The target is the catalytic subunit of molybdopterin synthase from Micrococcales, and the sequence shown may be only one domain of it. This enzyme adds the sulfur atoms that complete molybdopterin, the organic part of the molybdenum cofactor. The binder is a nanobody, numbered sequentially along its chain. Structures and binding outcomes alike are computed: they are plausible estimates from a structure prediction model, and nothing here has been measured.

Target sequence: MAVTRAHPDARIVAVTPDELSVTRHLAAVEDRRCGAIATFVGRIRDHDPGVAGEVSGIEYSAHPDAETVLAGIVESLLGRDGDGRDGGAGGPVIVAVSHRTGSLSVGDVALVACVATAHRALAYEVSRELVERIKAELPVWKKQHAVDGTHHWVGL

Starting binder sequence: EVQLVESGGGLVQPGGSLRLSCAASGGTVDYGQSGWFRQAPGKEREFVAAIWLITGLTAYADSVKGRFTISADNSKNTAYLQMNSLKPEDTAVYYCAKVDSQDLTDWGQGTLVTVSS

A model of the two together, with the target as the first chain:
Amino acid sequence: MAVTRAHPDARIVAVTPDELSVTRHLAAVEDRRCGAIATFVGRIRDHDPGVAGEVSGIEYSAHPDAETVLAGIVESLLGRDGDGRDGGAGGPVIVAVSHRTGSLSVGDVALVACVATAHRALAYEVSRELVERIKAELPVWKKQHAVDGTHHWVGL
Amino acid sequence: EVQLVESGGGLVQPGGSLRLSCAASGGTVDYGQSGWFRQAPGKEREFVAAIWLITGLTAYADSVKGRFTISADNSKNTAYLQMNSLKPEDTAVYYCAKVDSQDLTDWGQGTLVTVSS
Repeated sequence: MAVTRAHPDARIVAVTPDELSVTRHLAAVEDRRCGAIATFVGRIRDHDPGVAGEVSGIEYSAHPDAETVLAGIVESLLGRDGDGRDGGAGGPVIVAVSHRTGSLSVGDVALVACVATAHRALAYEVSRELVERIKAELPVWKKQHAVDGTHHWVGL
Repeated sequence: EVQLVESGGGLVQPGGSLRLSCAASGGTVDYGQSGWFRQAPGKEREFVAAIWLITGLTAYADSVKGRFTISADNSKNTAYLQMNSLKPEDTAVYYCAKVDSQDLTDWGQGTLVTVSS
């Protein structure tokens, strides 16, 4: 079946042109069973190794299936914990994650990922793996704009 | 020192075909995605095609959909762009890009494709 059921612990899973709210993602993973939240925020910088000079902004494009890919990544992390009581019952793993598309300015949030768990070790572990898999698998690409006025850089 | 080397460019008549290759040399880098961009005289560099190696998903610019096919041979760390039904507006320098596991992008030096009678 290609359709993924909504998992109650996948509270936000989005690839969206809308401005991302870190506070909304933090609120989405609040749960009385969880004493730790690990948060990753990817923001647009004014400097990029692929661009000479300053970067003024980025345009993100996404494959039409990008949100489905993101959902699959999240589901696999939740499913890997399944009955997931290996080594002392991991407890709940609750995730809220979004990647932004469209035109972003310096300082805008491009990616936010919140992972809530009972204790900090698992929160860091799942958060790191989530972000690494997004970087490896999420079918998005970017176009960078320089501020030097003489060239528009279009980079990957 | 990894270098990306594009090959396969040249002069071709409208309606013809070319196959571009992009190989990494001078090291071992584990790339997760590969893409092609092009830059015509007087224009900005534009996206042409991309492939995400883990999932096998591909994406294409609207102007090339149905005519161009991106593929990859992961064992050779090589990406290919099959360009069919070429038009004069496809004339450009074509650049290969590859993204490694650290989200760093390597670029090739470009290969010229000219579509002209």

The site on the target is mixed in character. One side is helical and largely polar, with Arg133, Lys135 and Glu137 around the small Ala136. Next to it lies a nonpolar stretch, Leu138, Pro139, Val140 and Trp141, and beyond that Trp153, Val154, Gly155 and Leu156. His63 and Asp65 border the site from a loop.

In the starting model, the binder's CDR2 covers much of this surface. Trp52 lies over Pro139, Val140 and Trp141, Ile54 sits against Ala136 and Glu137, and Leu57 rests on His63 and Pro139. In CDR3, Val99 meets Leu156 and Asp103 pairs with Lys135. From the framework, Phe37 touches Val154 and Leu156, Phe47 touches Trp141, and Glu44 forms a salt bridge with Lys143. This design is the first baseline, and each mutant below is compared with the baseline of its moment.

## W52S/S101R

From what the model says, W52S/S101R likely diminishes binding, and the baseline stays. In the baseline, Trp52 in CDR2 contacts target Pro139, Val140 and Trp141, and its side chain hydrogen-bonds to the backbone of Leu138. Ser101 in CDR3 has only marginal contact with target Glu132. Neither new side chain is placed reliably by the model. Serine is too small to replace the aromatic surface of tryptophan, which may explain part of the loss, but the pair does not separate the two replacements.

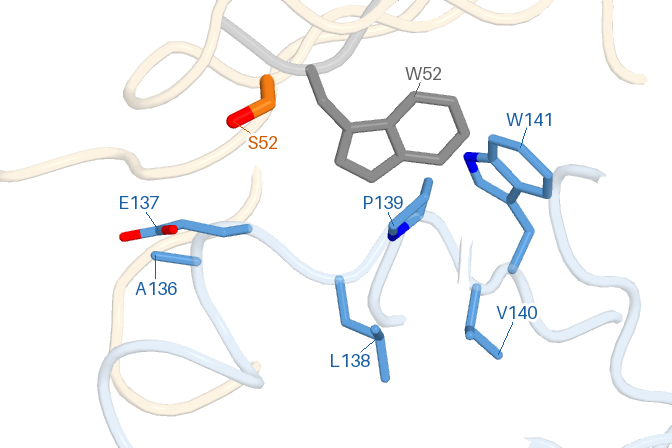
W52S near target residues Leu138, Pro139, Val140 and Trp141, with the old side chain in gray, the new one in orange and the target in blue. In every panel, a dashed line is a polar contact in that particular model; a bond that most other predictions lack is treated as absent in the text.

## W52G/L57S

For binding to the target, W52G/L57S is predicted to be harmful, so the baseline is kept. Both replacements are in CDR2. Trp52 covers Pro139, Val140 and Trp141 of the target, while Leu57 contacts His63 and Pro139. Glycine has no side chain and serine has a small polar one, and the model settles on no dependable position for either. The likely cost is nonpolar contact, though the mutant cannot show which position matters more.

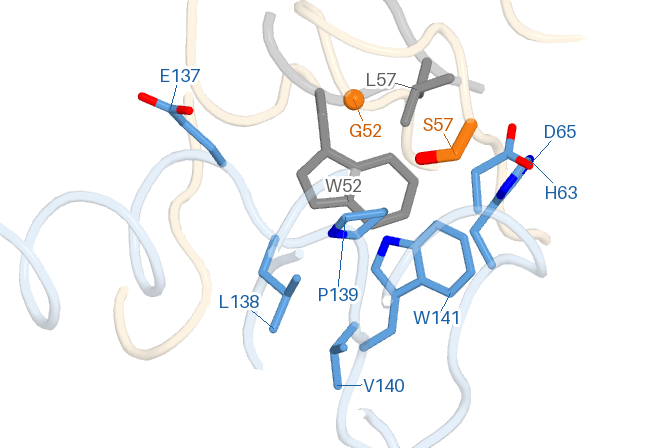
W52G and L57S near target residues His63, Pro139, Val140 and Trp141.

## V99T/D103T

By the model's reckoning, the V99T/D103T variant is about as good a binder as the baseline, which remains in place. Both positions are in CDR3. Thr99 keeps the contact that Val99 makes with target Leu156 and adds Gly155, as might be expected from two side chains of similar size. Thr103 cannot carry the negative charge of Asp103, so the salt bridge with target Lys135 disappears, leaving a slight touch on Val154. Binder Gln102 now contacts Lys135, which may offset some of that loss.

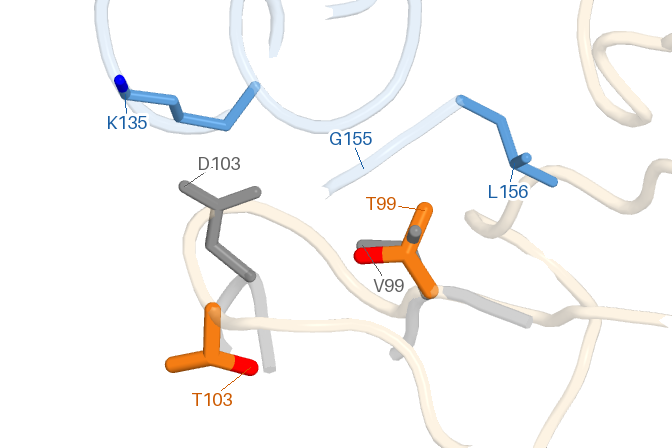
V99T and D103T near target residues Lys135, Gly155 and Leu156.

## W52S

As for W52S, here made alone, the binder ends up with weaker predicted binding, and the baseline stands. The mutant isolates the CDR2 position. Trp52 provides broad contact with target Pro139, Val140 and Trp141 and a hydrogen bond to the backbone of Leu138, whereas the model cannot place Ser52 with confidence. The inference is simple: a small polar side chain does not replace a large aromatic one on this nonpolar patch.

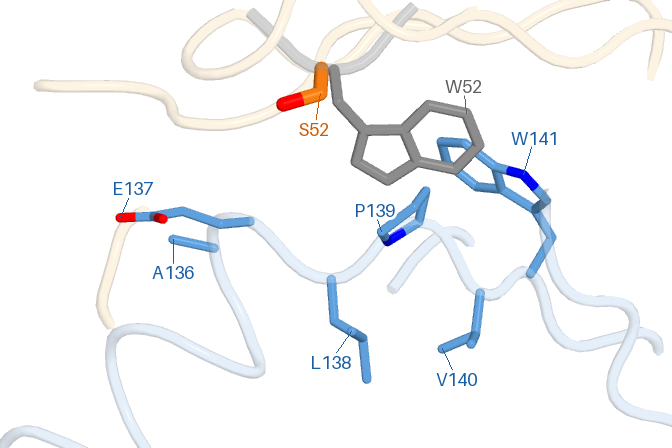
W52S on its own, near target residues Leu138, Pro139, Val140 and Trp141.

## G32F/L57V

In the model's comparison, G32F/L57V appears to compromise binding, and the baseline is unchanged. Gly32 in CDR1 lies at the edge of the interface, just reaching target Ala136. Leu57 in CDR2 contacts His63 and Pro139. Neither Phe32 nor Val57 receives a trustworthy position. Valine is shorter than leucine and may reach the His63 and Pro139 surface less well, but the effect of Phe32 cannot be separated from it.

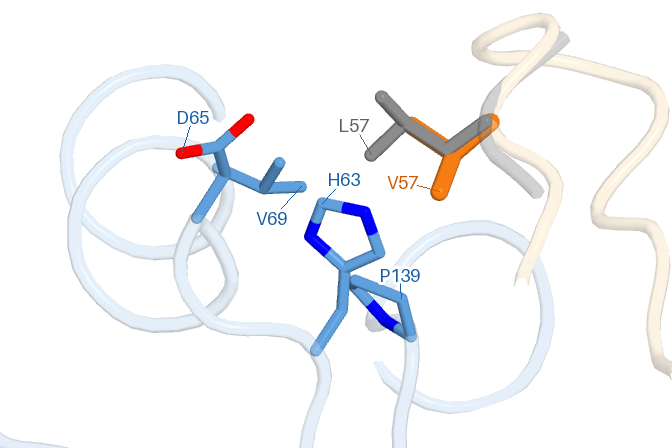
L57V near target residues His63, Asp65, Val69 and Pro139.

## G32Y

With G32Y, predicted binding improves, and the mutant becomes the new baseline. Gly32 in CDR1 has no side chain and only grazes target Ala136. Tyr32 makes a definite contact with the same residue. Since this is the only replacement, the predicted gain belongs to it. The likely reason is the added aromatic surface against a small nonpolar residue, at a place where the baseline offers almost nothing.

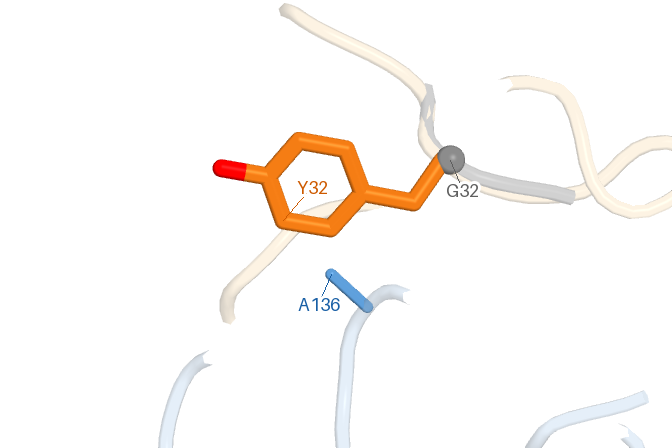
G32Y near target residue Ala136.

## L57W

From what the model says, L57W likely diminishes binding by a large margin, so the baseline with Tyr32 is retained. Leu57 in CDR2 is a medium-sized nonpolar side chain in contact with target His63 and Pro139. Trp57 is also largely nonpolar but much bulkier, and the model finds no reliable position for it. Size is therefore the probable difficulty: the space that suits leucine may not accommodate tryptophan.

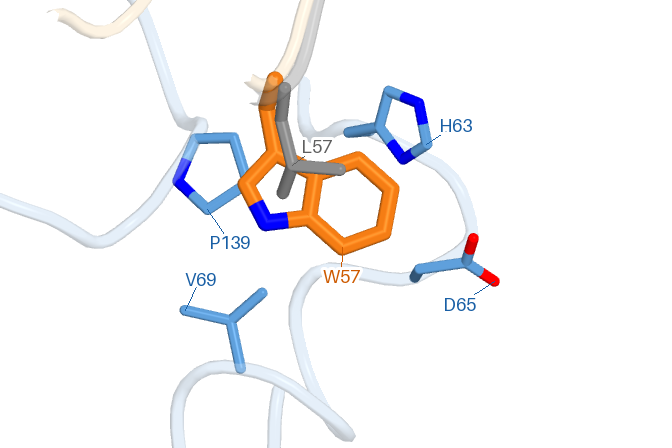
L57W near target residues His63, Asp65, Val69 and Pro139.

## L57F

For binding to the target, L57F is predicted to be harmful, and the baseline holds. Unlike Trp57, Phe57 is clearly placed: it keeps His63 and Pro139 and adds target Asp65 and Val69. Tyr32 also gains contact with Lys135. Elsewhere, however, three polar interactions vanish: the hydrogen bond from the Gln33 side chain to the backbone of Lys135, the Glu44 salt bridge with Lys143, and the hydrogen bond from the Thr58 backbone to His63. The larger ring probably gains local contact at the expense of its surroundings.

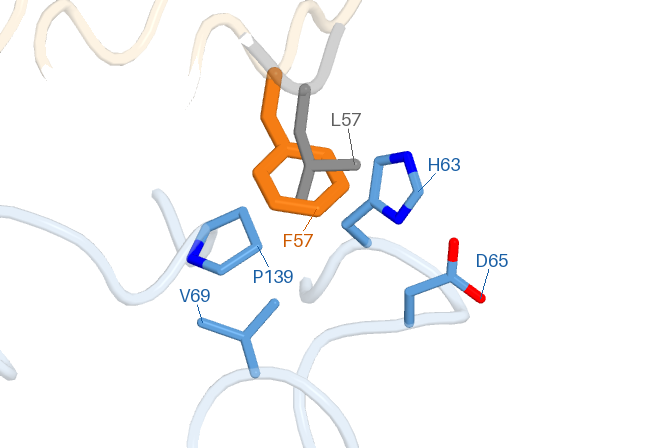
L57F near target residues His63, Asp65, Val69 and Pro139.

## G35L/L57M

By the model's reckoning, the G35L/L57M variant is about as good a binder as the baseline, which is not replaced. Gly35 in CDR1 has slight contact with target Leu156, while Leu35 rests on Gly155. In CDR2, Met57 keeps His63 and Pro139 and adds Val69, and nearby Trp52 gains a contact with Val140. Against this, Gln33 loses its hydrogen bond to the Lys135 backbone and its contact with Leu156, which Phe37 also gives up. Methionine is nonpolar and close to leucine in size, so it may be a tolerable substitute, but the pair leaves this open.

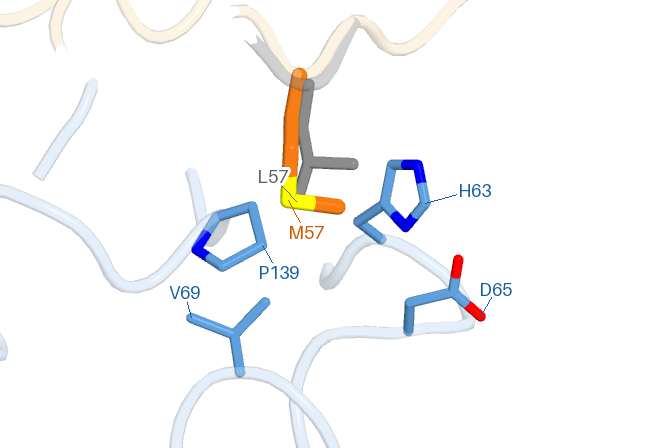
L57M near target residues His63, Asp65, Val69 and Pro139.

## L57S/T58M

As for L57S/T58M, the binder ends up with far weaker predicted binding, and the baseline remains. These are neighbors in CDR2. Leu57 contacts target His63 and Pro139, and the backbone of Thr58 hydrogen-bonds to His63. The model places neither Ser57 nor Met58 dependably, so both links to His63 are in doubt. Serine offers little nonpolar surface, which may contribute, but the two replacements cannot be judged separately.

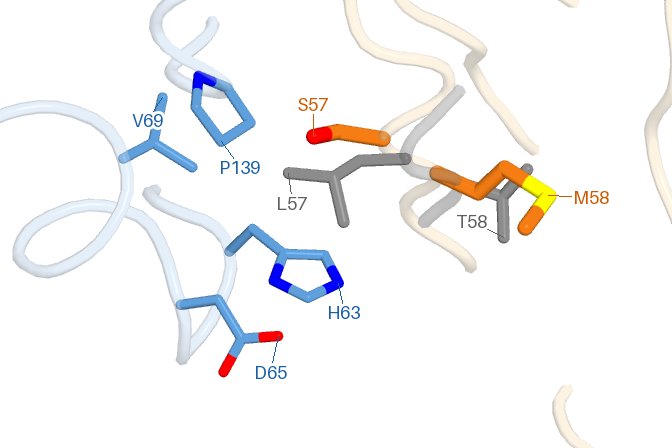
L57S and T58M near target residues His63, Asp65, Val69 and Pro139.

## Q33S/L104I

In the model's comparison, Q33S/L104I appears to boost binding, and the mutant becomes the new baseline. In CDR1, the Gln33 side chain hydrogen-bonds to the backbone of target Lys135 and Leu156 and also contacts Leu156. Ser33 keeps only a faint touch on Leu156. In CDR3, Ile104 retains the contact of Leu104 with target Pro49, and Trp107 gains one with Val154. The contacts do not readily explain the gain, since more is visibly lost than added, and credit cannot be divided between the replacements.

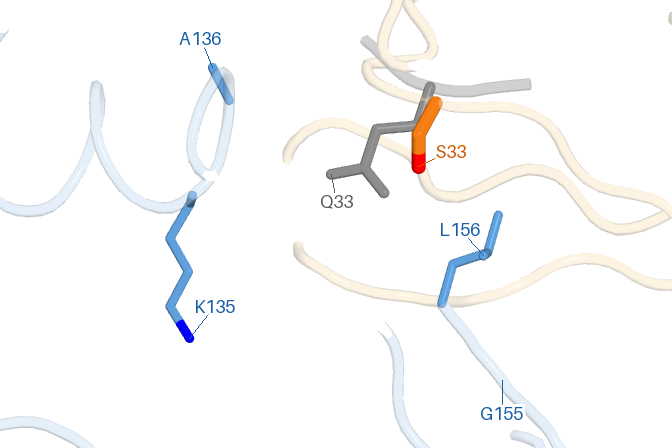
Q33S near target residues Lys135, Ala136, Gly155 and Leu156.

## G35A/L57Y

With G35A/L57Y, predicted binding weakens greatly, and the baseline stays. Ala35 in CDR1 makes firmer contact with target Leu156 than Gly35 does. Tyr57 in CDR2 keeps His63 and Pro139 and reaches Asp65 and Val69. Thr55 also gains Glu137, while Ile54 loses Ala136 and Trp107 loses Val154. The new local contacts evidently do not compensate in the model. Added bulk may disturb the fit, but which replacement is responsible remains unknown.

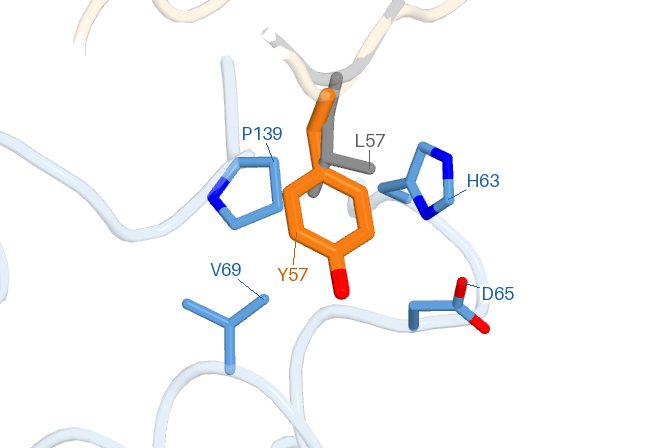
L57Y near target residues His63, Asp65, Val69 and Pro139.

## W52P/T58S

From what the model says, W52P/T58S likely diminishes binding severely, and the baseline is kept. Both positions are in CDR2. Trp52 still covers target Pro139, Val140 and Trp141, and the Thr58 backbone still hydrogen-bonds to His63. The model gives neither Pro52 nor Ser58 a dependable position. Proline is nonpolar but lacks the broad aromatic surface of tryptophan, a plausible part of the loss. The share due to Ser58 is not resolved.

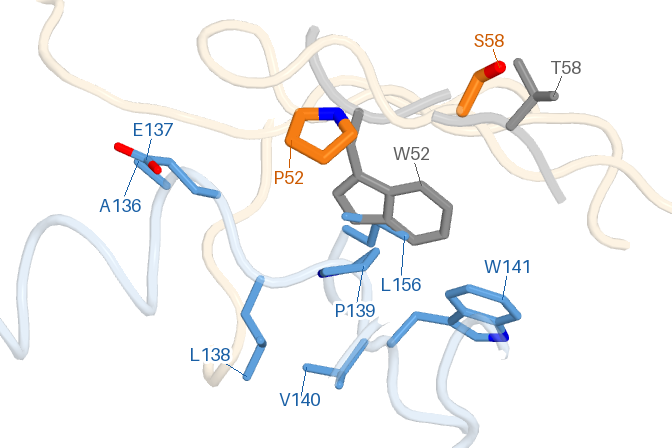
W52P and T58S near target residues Leu138, Pro139, Val140 and Trp141.

## S33A/G35K

For binding to the target, S33A/G35K is predicted to be very harmful, so the baseline is unchanged. Both positions are in CDR1 and have only slight contact with target Leu156. Ala33 makes no stable contact, and Lys35 merely grazes Val140, Trp141 and Leu156. Val99 loses Leu156 and Trp107 loses Val154. A long, charged lysine is probably a poor match for these nonpolar neighbors, although the pair does not prove it the cause.

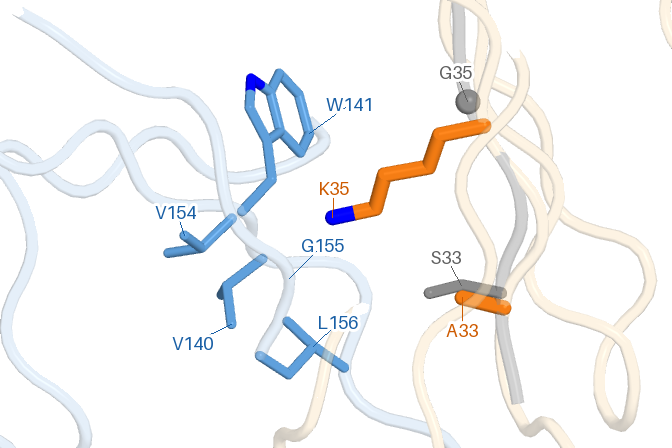
S33A and G35K near target residues Val140, Trp141, Val154 and Leu156.

## T55P/D103E

By the model's reckoning, the T55P/D103E variant is a weaker binder than the baseline, which remains. In CDR3, Glu103 preserves the negative charge of Asp103 and its salt bridge with target Lys135. In CDR2, Thr55 barely meets Glu137, whereas Pro55 contacts Val69. The binder also shifts on the target, and Ile54 loses Ala136. Keeping the charge is evidently not enough here, but the contacts do not show which replacement causes the shift.

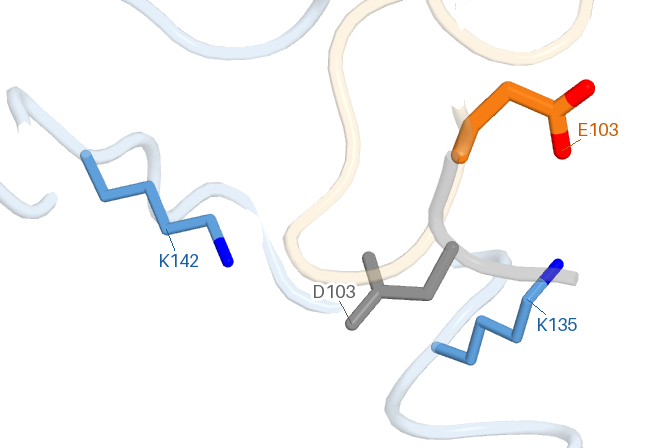
D103E near target residues Lys135 and Lys142.

## G35V

As for G35V, the binder ends up with far weaker predicted binding, and the baseline stands. Val35 in CDR1 contacts target Leu156 more firmly than Gly35, yet the whole binder moves. Ile54 loses Ala136, Leu57 loses Pro139 and Val99 loses Leu156. Gln102 gains Val140, and Asp103 pairs with Lys142 but comes close to the like-charged Asp48. As the only replacement, Val35 accounts for the predicted loss, probably because its added bulk displaces better contacts.

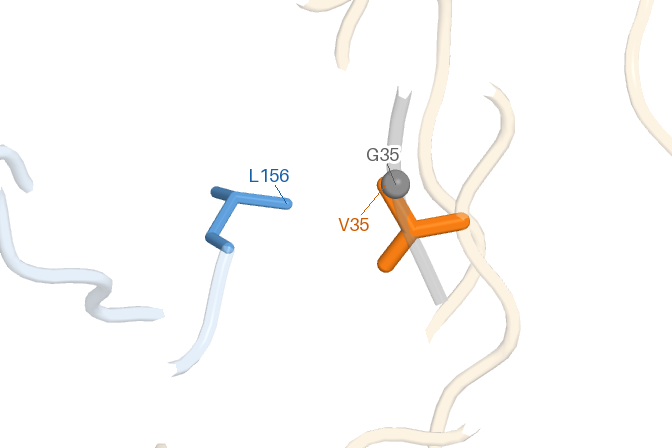
G35V near target residue Leu156.

## I54R/V99G

In the model's comparison, I54R/V99G appears to boost binding greatly, and the mutant becomes the new baseline. In CDR2, Arg54 keeps the contacts of Ile54 with target Ala136 and Glu137 and adds a salt bridge with Glu137, despite lying near the like-charged Arg133. In CDR3, Gly99 leaves only a trace of the contact between Val99 and Leu156.

The binder shifts. Ser33 now contacts Leu156 and its side chain hydrogen-bonds to that residue's backbone, while Glu44 exchanges its salt bridge with Lys143 for a hydrogen bond to His151. Phe37 loses Leu156, and Asp103 loses its salt bridge with Lys135. The opposite charges of Arg54 and Glu137 offer a likely partial reason, but the two replacements are not tested apart.

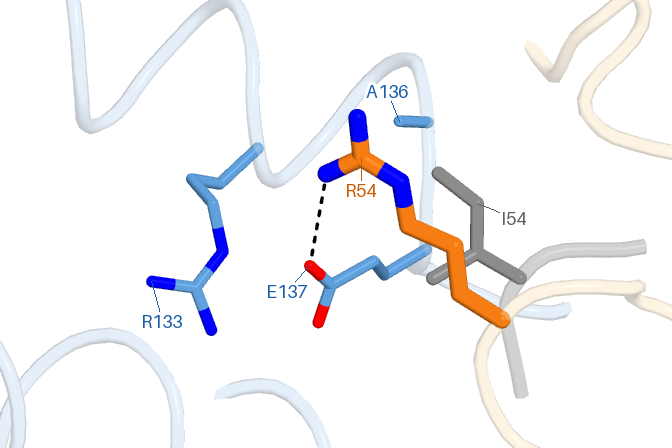
I54R near target residues Arg133, Ala136 and Glu137.

## The final design

The last mutant is the overall best, and its predicted binding is far stronger than that of the starting design. It carries G32Y, Q33S, I54R, V99G and L104I.

Final binder sequence: EVQLVESGGGLVQPGGSLRLSCAASGGTVDYYSSGWFRQAPGKEREFVAAIWLRTGLTAYADSVKGRFTISADNSKNTAYLQMNSLKPEDTAVYYCAKGDSQDITDWGQGTLVTVSS

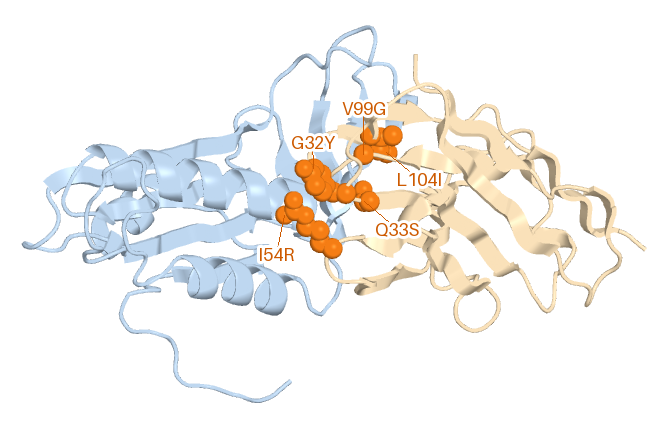
The whole final complex, with the target in pale blue, the binder in pale orange and the side chains that differ from the start as orange spheres.

## What this target wants from a binder

The predictions favor a large aromatic side chain at position 52, over target Pro139, Val140 and Trp141. Serine alone is predicted to weaken binding there, and glycine and proline fare badly in pairs.

Position 57 favors a medium-sized nonpolar side chain against His63 and Pro139. Leucine serves best; methionine is tolerated in one pair. Phenylalanine and tryptophan are each predicted to be harmful alone, and serine, valine and tyrosine appear only in losing pairs. Extra contacts at this position are no guarantee of better binding. Next to it, Thr58 is best left alone, since both mutants that alter it do much worse, though never by that change alone.

In CDR1, tyrosine at 32 is favored beside Ala136. Glycine at 35 is the safest choice: valine alone is strongly unfavorable, and alanine and lysine occur in poor pairs, although leucine passes in a neutral one. Serine at 33 belongs to a favorable pair and, in the final model, bonds to the Leu156 backbone.

At position 54, the predictions favor a positive charge facing Glu137, with the caution that V99G arrives with it. Lys135 invites a negative partner, but not necessarily at 103: in the final model Asp100 fills that role. Framework residues Phe37, Arg45, Phe47 and Trp107, together with Ile104, gather around Trp153 and deserve to be preserved.

Above all, the predictions advise against judging a replacement by its own contacts alone. Several mutants gain contact locally while losing it elsewhere, and the fit of the whole binder appears to matter more.